Engineer: What surface of the target does the binder cover?

Analyst: A largely helical patch, with an adjoining loop, on a DUF6378 domain-containing protein. Every structure and outcome here is a computed prediction, and none comes from an assay.

Engineer: The target sequence, possibly one domain of the protein, is: MTRASILNEAEKCVCGQREQDYGSPEDNFKTIASLWTSYKGVEFTPVDVSMMMALLKIARISTGTATKDSFVDLAGYAACGGEIKFKEENK

The starting binder, a nanobody, is: QVQLQESGGGLVQPGGSLRLSCAASGRILGTASVSWFRQAPGKEREFVAVAAWGKDITFYADSVQGRFTVSRDDAKNTVYLQMNSLKPEDTAVYYCAIYQVYTGSSSRHYWGQGTQVTVSA

Analyst: Numbering runs sequentially along each chain, without an antibody scheme. The starting design has no reliably predicted placement on the target. It is our first reference, meaning the best design so far, which each round mutates and is compared with.

Engineer: What happens to binding in the first round, with Ser35Thr in CDR1 and Val50Met in CDR2?

Analyst: It likely goes down. Both side chains grow, but the complex is uncertain before and after, so no contact explains the drop. The reference stays.

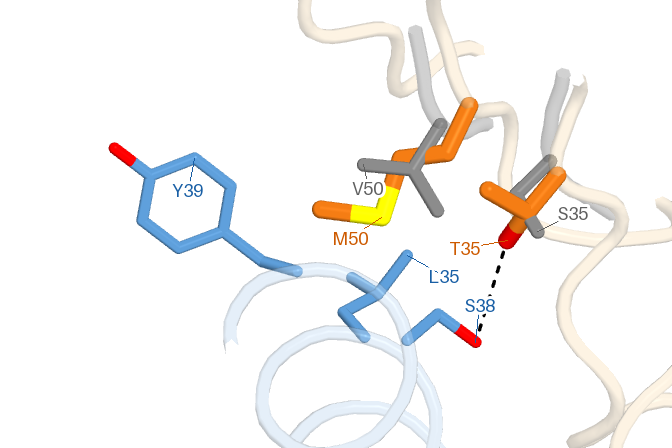
Ser35Thr and Val50Met near target Leu35, Ser38 and Tyr39, with old side chains gray, new ones orange and target residues blue. Throughout, dashed lines are the polar contacts of just the one model drawn; the text goes by what most predictions agree on, which may be fewer bonds.

Engineer: Which direction does binding move with Tyr102Arg and Ser107Phe, both in CDR3?

Analyst: Downward, in the prediction. One position trades an aromatic ring for a positive charge and the other gains a ring. Without a dependable pose, I can't separate their effects. Neither is kept.

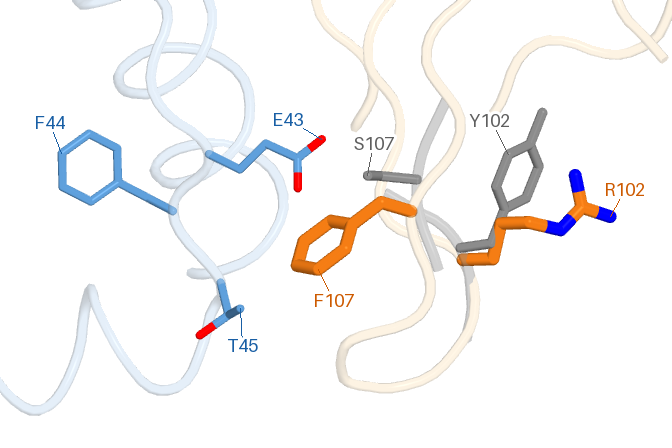
Tyr102Arg and Ser107Phe with target Glu43, Phe44 and Thr45.

Engineer: What would you expect from Ser33Ile in CDR1 with Lys55His in CDR2?

Analyst: Weaker binding, likely. The binder swaps a hydroxyl for a branched hydrocarbon and gives up a positive charge, but still finds no clear placement. Both mutations are dropped.

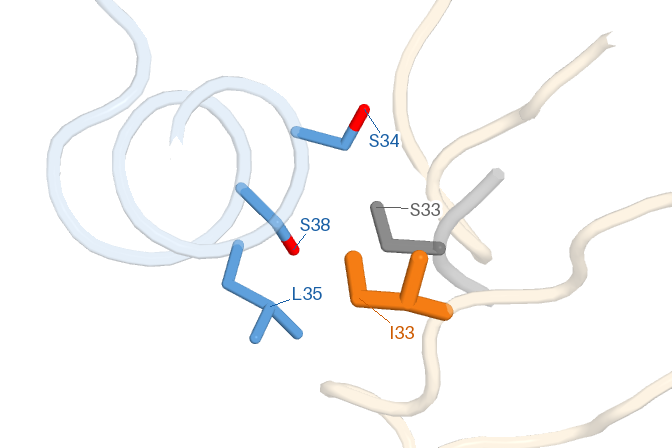
Ser33Ile with target Ser34, Leu35 and Ser38.

Engineer: Characterise the binding outcome of Ser107Tyr alone.

Analyst: Impaired binding is predicted, so the reference holds. This CDR3 position seems to gain nothing from a large ring, though the pose is too uncertain to say why.

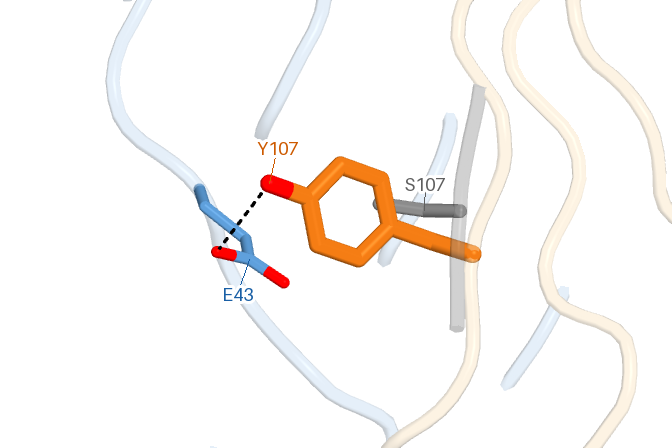
Ser107Tyr with target Glu43.

Engineer: Does Ser107Tyr together with Ile57Trp in CDR2 make the binder stick better?

Analyst: No, modelled binding is worse, and the pair is discarded. The docking remains unresolved, and since the tyrosine is unfavorable alone, the tryptophan's share is unclear.

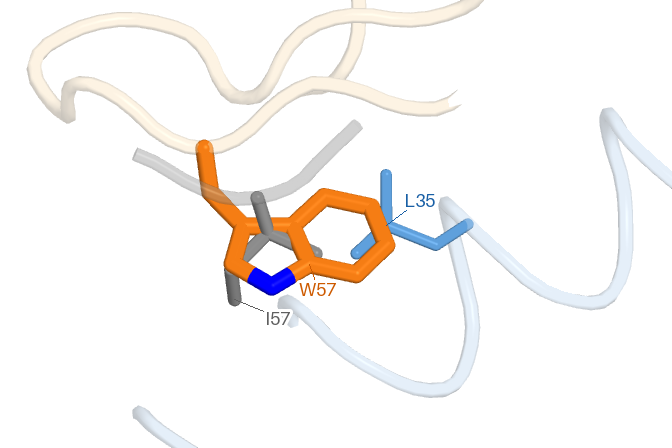
Ile57Trp with target Leu35.

Engineer: What happens to binding with Ala51Ser in CDR2 and Val101Ser in CDR3?

Analyst: It likely falls. Both mutations replace small nonpolar groups with polar ones, but there are no trustworthy contacts to compare. We keep the reference.

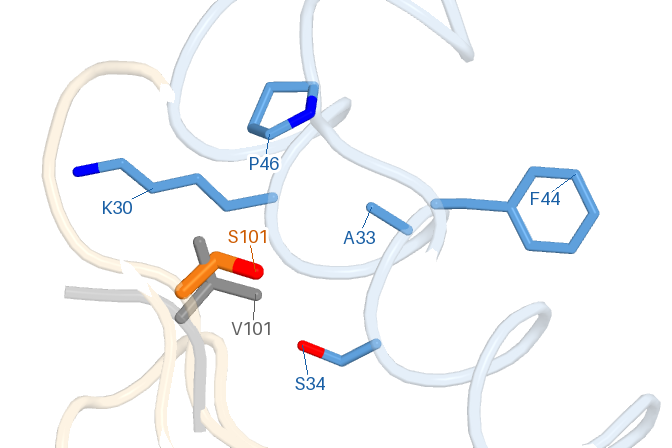
Val101Ser with target Lys30, Ala33, Ser34, Phe44 and Pro46.

Engineer: Which way does binding move with Ser35Asn in CDR1?

Analyst: Downward, as computed. The amide can hydrogen-bond, like the serine hydroxyl, but needs more room. With no settled pose I can't tell whether that matters. Serine stays.

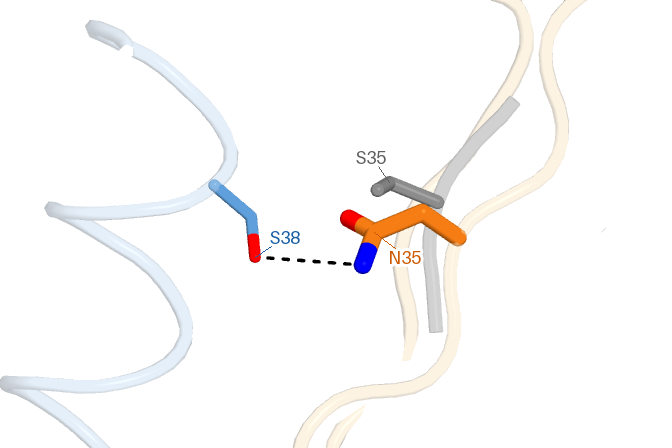
Ser35Asn with target Ser38.

Engineer: What would you expect if we applied Ser33Pro in CDR1 and Val50Ile in CDR2?

Analyst: Expect weaker binding, probably. Proline constrains the backbone and isoleucine adds bulk, but the placement stays ambiguous and the cause unknown. Neither carries forward.

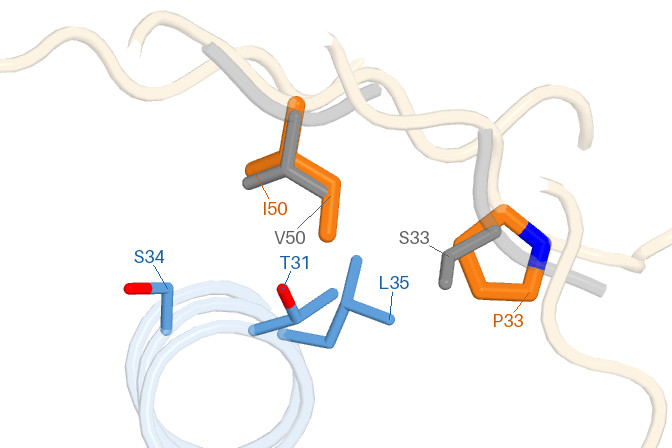
Ser33Pro and Val50Ile with target Thr31, Ser34 and Leu35, the old binder laid onto the new pose.

Engineer: How would you characterise Val101Ile in CDR3?

Analyst: Improved binding is predicted, and the complex now has a well-defined pose. Where valine had no contacts I could rely on, isoleucine rests against target Lys30 and Pro46. The proline ring and the hydrocarbon stretch of lysine both suit a nonpolar partner, so the extra carbon plausibly helps reach them. This becomes the reference.

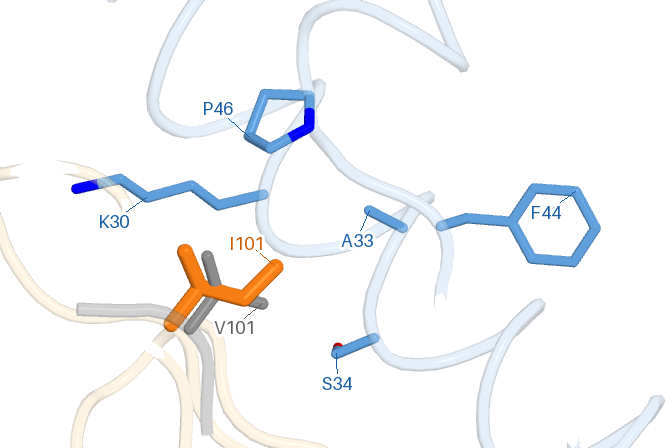
Val101Ile with target Lys30, Ala33, Ser34, Phe44 and Pro46.

Engineer: Do Ile57Tyr in CDR2 and Ser105Asp in CDR3 make it stick better?

Analyst: No, predicted binding is far worse. In the reference, binder Ile57 lies against target Leu35 and binder Ser105 hydrogen-bonds to target Glu88. The variant loses its defined pose. Aspartate might repel the glutamate, or the ring might fit poorly against the leucine. We keep neither.

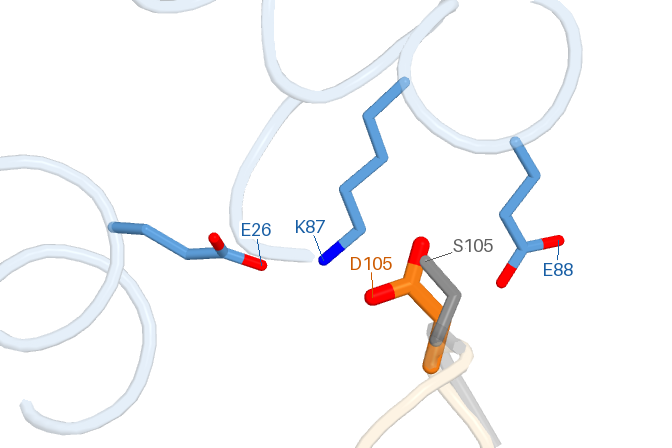
Ser105Asp with target Glu26, Lys87 and Glu88.

Engineer: What happens to binding with Val50Ile in CDR2 and Gly104Tyr in CDR3?

Analyst: It likely drops sharply. Binder Val50 nestles against target Leu35 and Ser38, while binder Gly104 only grazes target Glu88. With both enlarged, no convincing placement survives. Crowding at either site could be responsible. The reference stands.

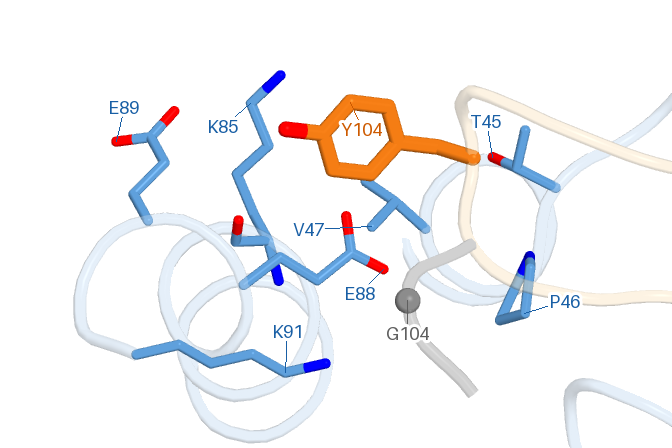
Gly104Tyr with target Thr45, Pro46, Val47 and Glu88, the variant laid onto the earlier design's pose.

Engineer: Which direction does binding take with Ser35His in CDR1?

Analyst: Steeply downward, in the model. The binder's serine just brushes target Ser38, yet histidine alone makes the whole pose uncertain. I infer there is little room here, which also fits the threonine and asparagine variants. Serine is retained.

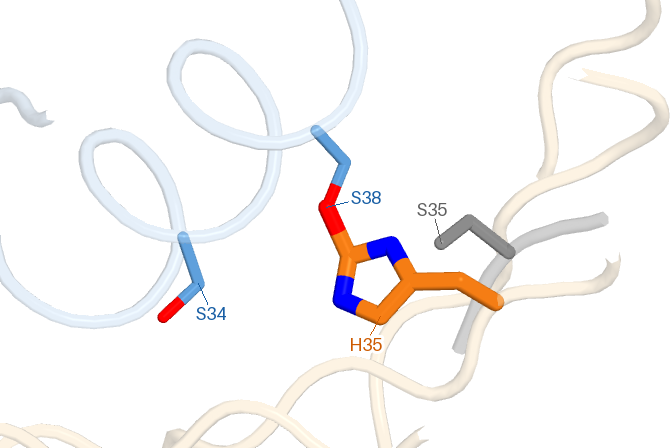
Ser35His with target Ser34 and Ser38.

Engineer: What would you expect from Ser33Val in CDR1 with His109Trp in CDR3?

Analyst: Stronger binding, probably. Binder Ser33 hydrogen-bonds to the target's Ser34 backbone and to its Ser38. Valine gives up those bonds but keeps the packing against target Ser34 and Leu35. Binder His109 only skims target Thr37 and Glu43, whereas tryptophan's broader ring sits against Thr37 and Ser38.

Elsewhere, binder Ser35 gains a hydrogen bond to target Ser38, and the backbone of binder Thr31 loses one to target Ser34. Better nonpolar coverage may outweigh the lost bonds, though neither mutation can be credited alone. Both enter the reference.

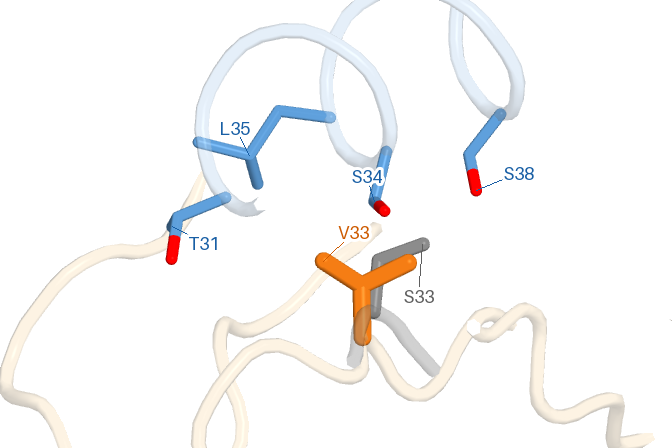
Ser33Val with target Thr31, Ser34, Leu35 and Ser38.

Engineer: Characterise the outcome of Ser35Pro in CDR1 with Ser105Ala in CDR3.

Analyst: Impaired binding, by prediction. Proline still touches target Ser38 but cannot make the serine's hydrogen bond. Alanine gives up the bond to target Glu88 and only brushes target Glu43 and Thr45. Binder Trp109 also slips off target Ser38.

Binder Thr31 trades packing on target Asp27 for a hydrogen bond and gains contact with the target's own Thr31, while binder Lys55 forms a salt bridge to Asp27. These gains apparently don't make up for the losses, and the reference stays.

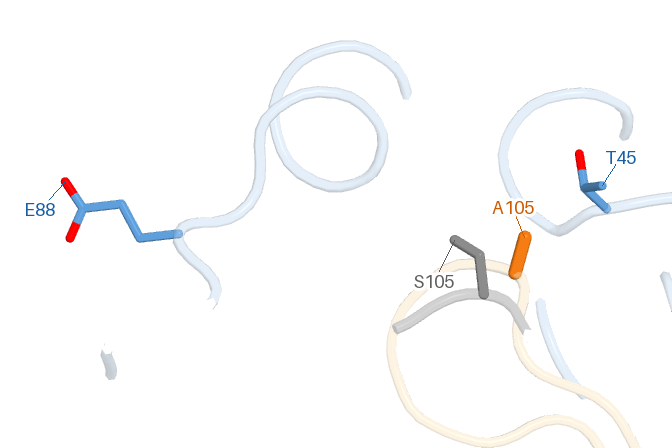
Ser105Ala with target Thr45 and Glu88.

Engineer: Do Gly54Ser in CDR2 and Gly104Gln in CDR3 make the binder stick better?

Analyst: Yes, predicted binding improves. Neither glycine has a consistent target contact in the reference, and the new serine has none either. Glutamine hydrogen-bonds to target Thr45 and the backbone of target Val47, and packs against both residues and Ile84. Binder Ile101 also picks up target Ala33, and the backbone of binder Tyr102 bonds to target Lys30.

A flexible chain with an amide tip suits this mixed polar and nonpolar spot, perhaps better than the rigid tyrosine tried earlier. The contacts point to glutamine, but an indirect effect of serine can't be excluded. Both are carried forward.

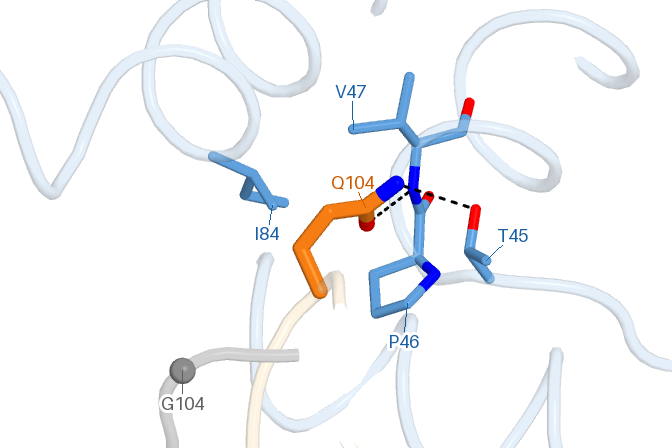
Gly104Gln with target Thr45, Pro46, Val47 and Ile84, the old binder laid onto the new pose.

Engineer: What happens to binding with Thr31Leu in CDR1 and Tyr99Arg in CDR3?

Analyst: It likely goes down. The binder's threonine touches target Asp27 and Lys30, and leucine keeps only Asp27. The tyrosine lies against target Ser34 and Thr37. Arginine instead forms a salt bridge with target Glu43 and hydrogen-bonds to Thr37 and the Phe44 backbone.

Binder Trp109 gains a bond to target Glu43, and binder Val33 reaches target Thr31. However, binder Ile101, Gln104 and Trp109 lose their packing on target Ala33, Ile84 and Ser38, respectively. Exposed polar bonds compete with water and may not repay that loss. The reference is unchanged.

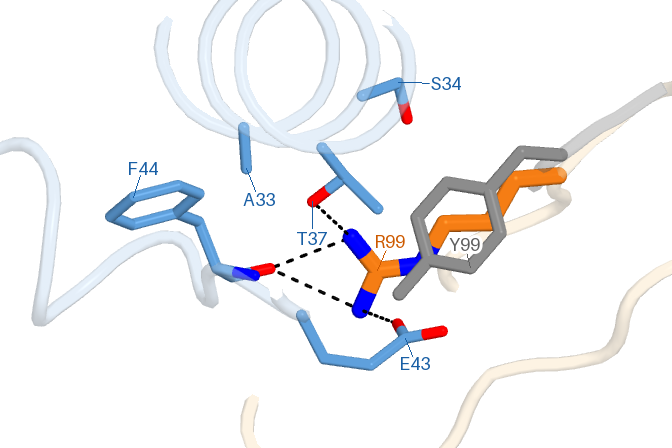
Tyr99Arg with target Ala33, Ser34, Thr37, Glu43 and Phe44.

Engineer: Which design is best overall?

Analyst: The one carrying Ser33Val, Gly54Ser, Val101Ile, Gly104Gln and His109Trp. It is predicted to bind far better than the start, with a confidently modelled interface.

Its sequence is: QVQLQESGGGLVQPGGSLRLSCAASGRILGTAVVSWFRQAPGKEREFVAVAAWSKDITFYADSVQGRFTVSRDDAKNTVYLQMNSLKPEDTAVYYCAIYQIYTQSSSRWYWGQGTQVTVSA

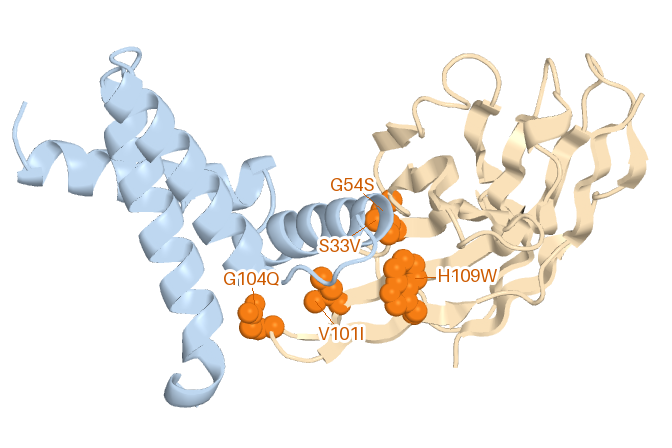
The whole final complex, with the target pale blue, the binder pale orange and side chains that differ from the start as orange spheres.

Engineer: So what does this target want from a binder?

Analyst: The predictions favor close, mostly nonpolar coverage of the helix running through target Lys30 to Tyr39. Binder Val33, Val50 and Ile57 gather around target Leu35. The aromatic binder residues Phe47, in the framework, and Phe59 cover target Tyr39, while binder Tyr99 and Trp109 flank target Thr37. Binder Ile101 spans target Lys30, Ala33 and Pro46, and it is the only mutation that improves predicted binding when made alone.

A few polar groups complete the fit. The models favor a small hydroxyl at binder position 35 for target Ser38, and a long, neutral amide at 104 for target Thr45 and Val47. Binder Thr31 rests on target Asp27 and Lys30, and the backbone of binder Tyr102 bonds to that lysine.

The clearest thing to avoid is replacing binder Ser35, especially with something bulky. Variants with larger residues at 50 or 57, rings at 104 or 107, or aspartate at 105 also fare worse, though most of that evidence comes from paired mutations. Finally, the predictions do not favor new salt bridges that come at the expense of packing.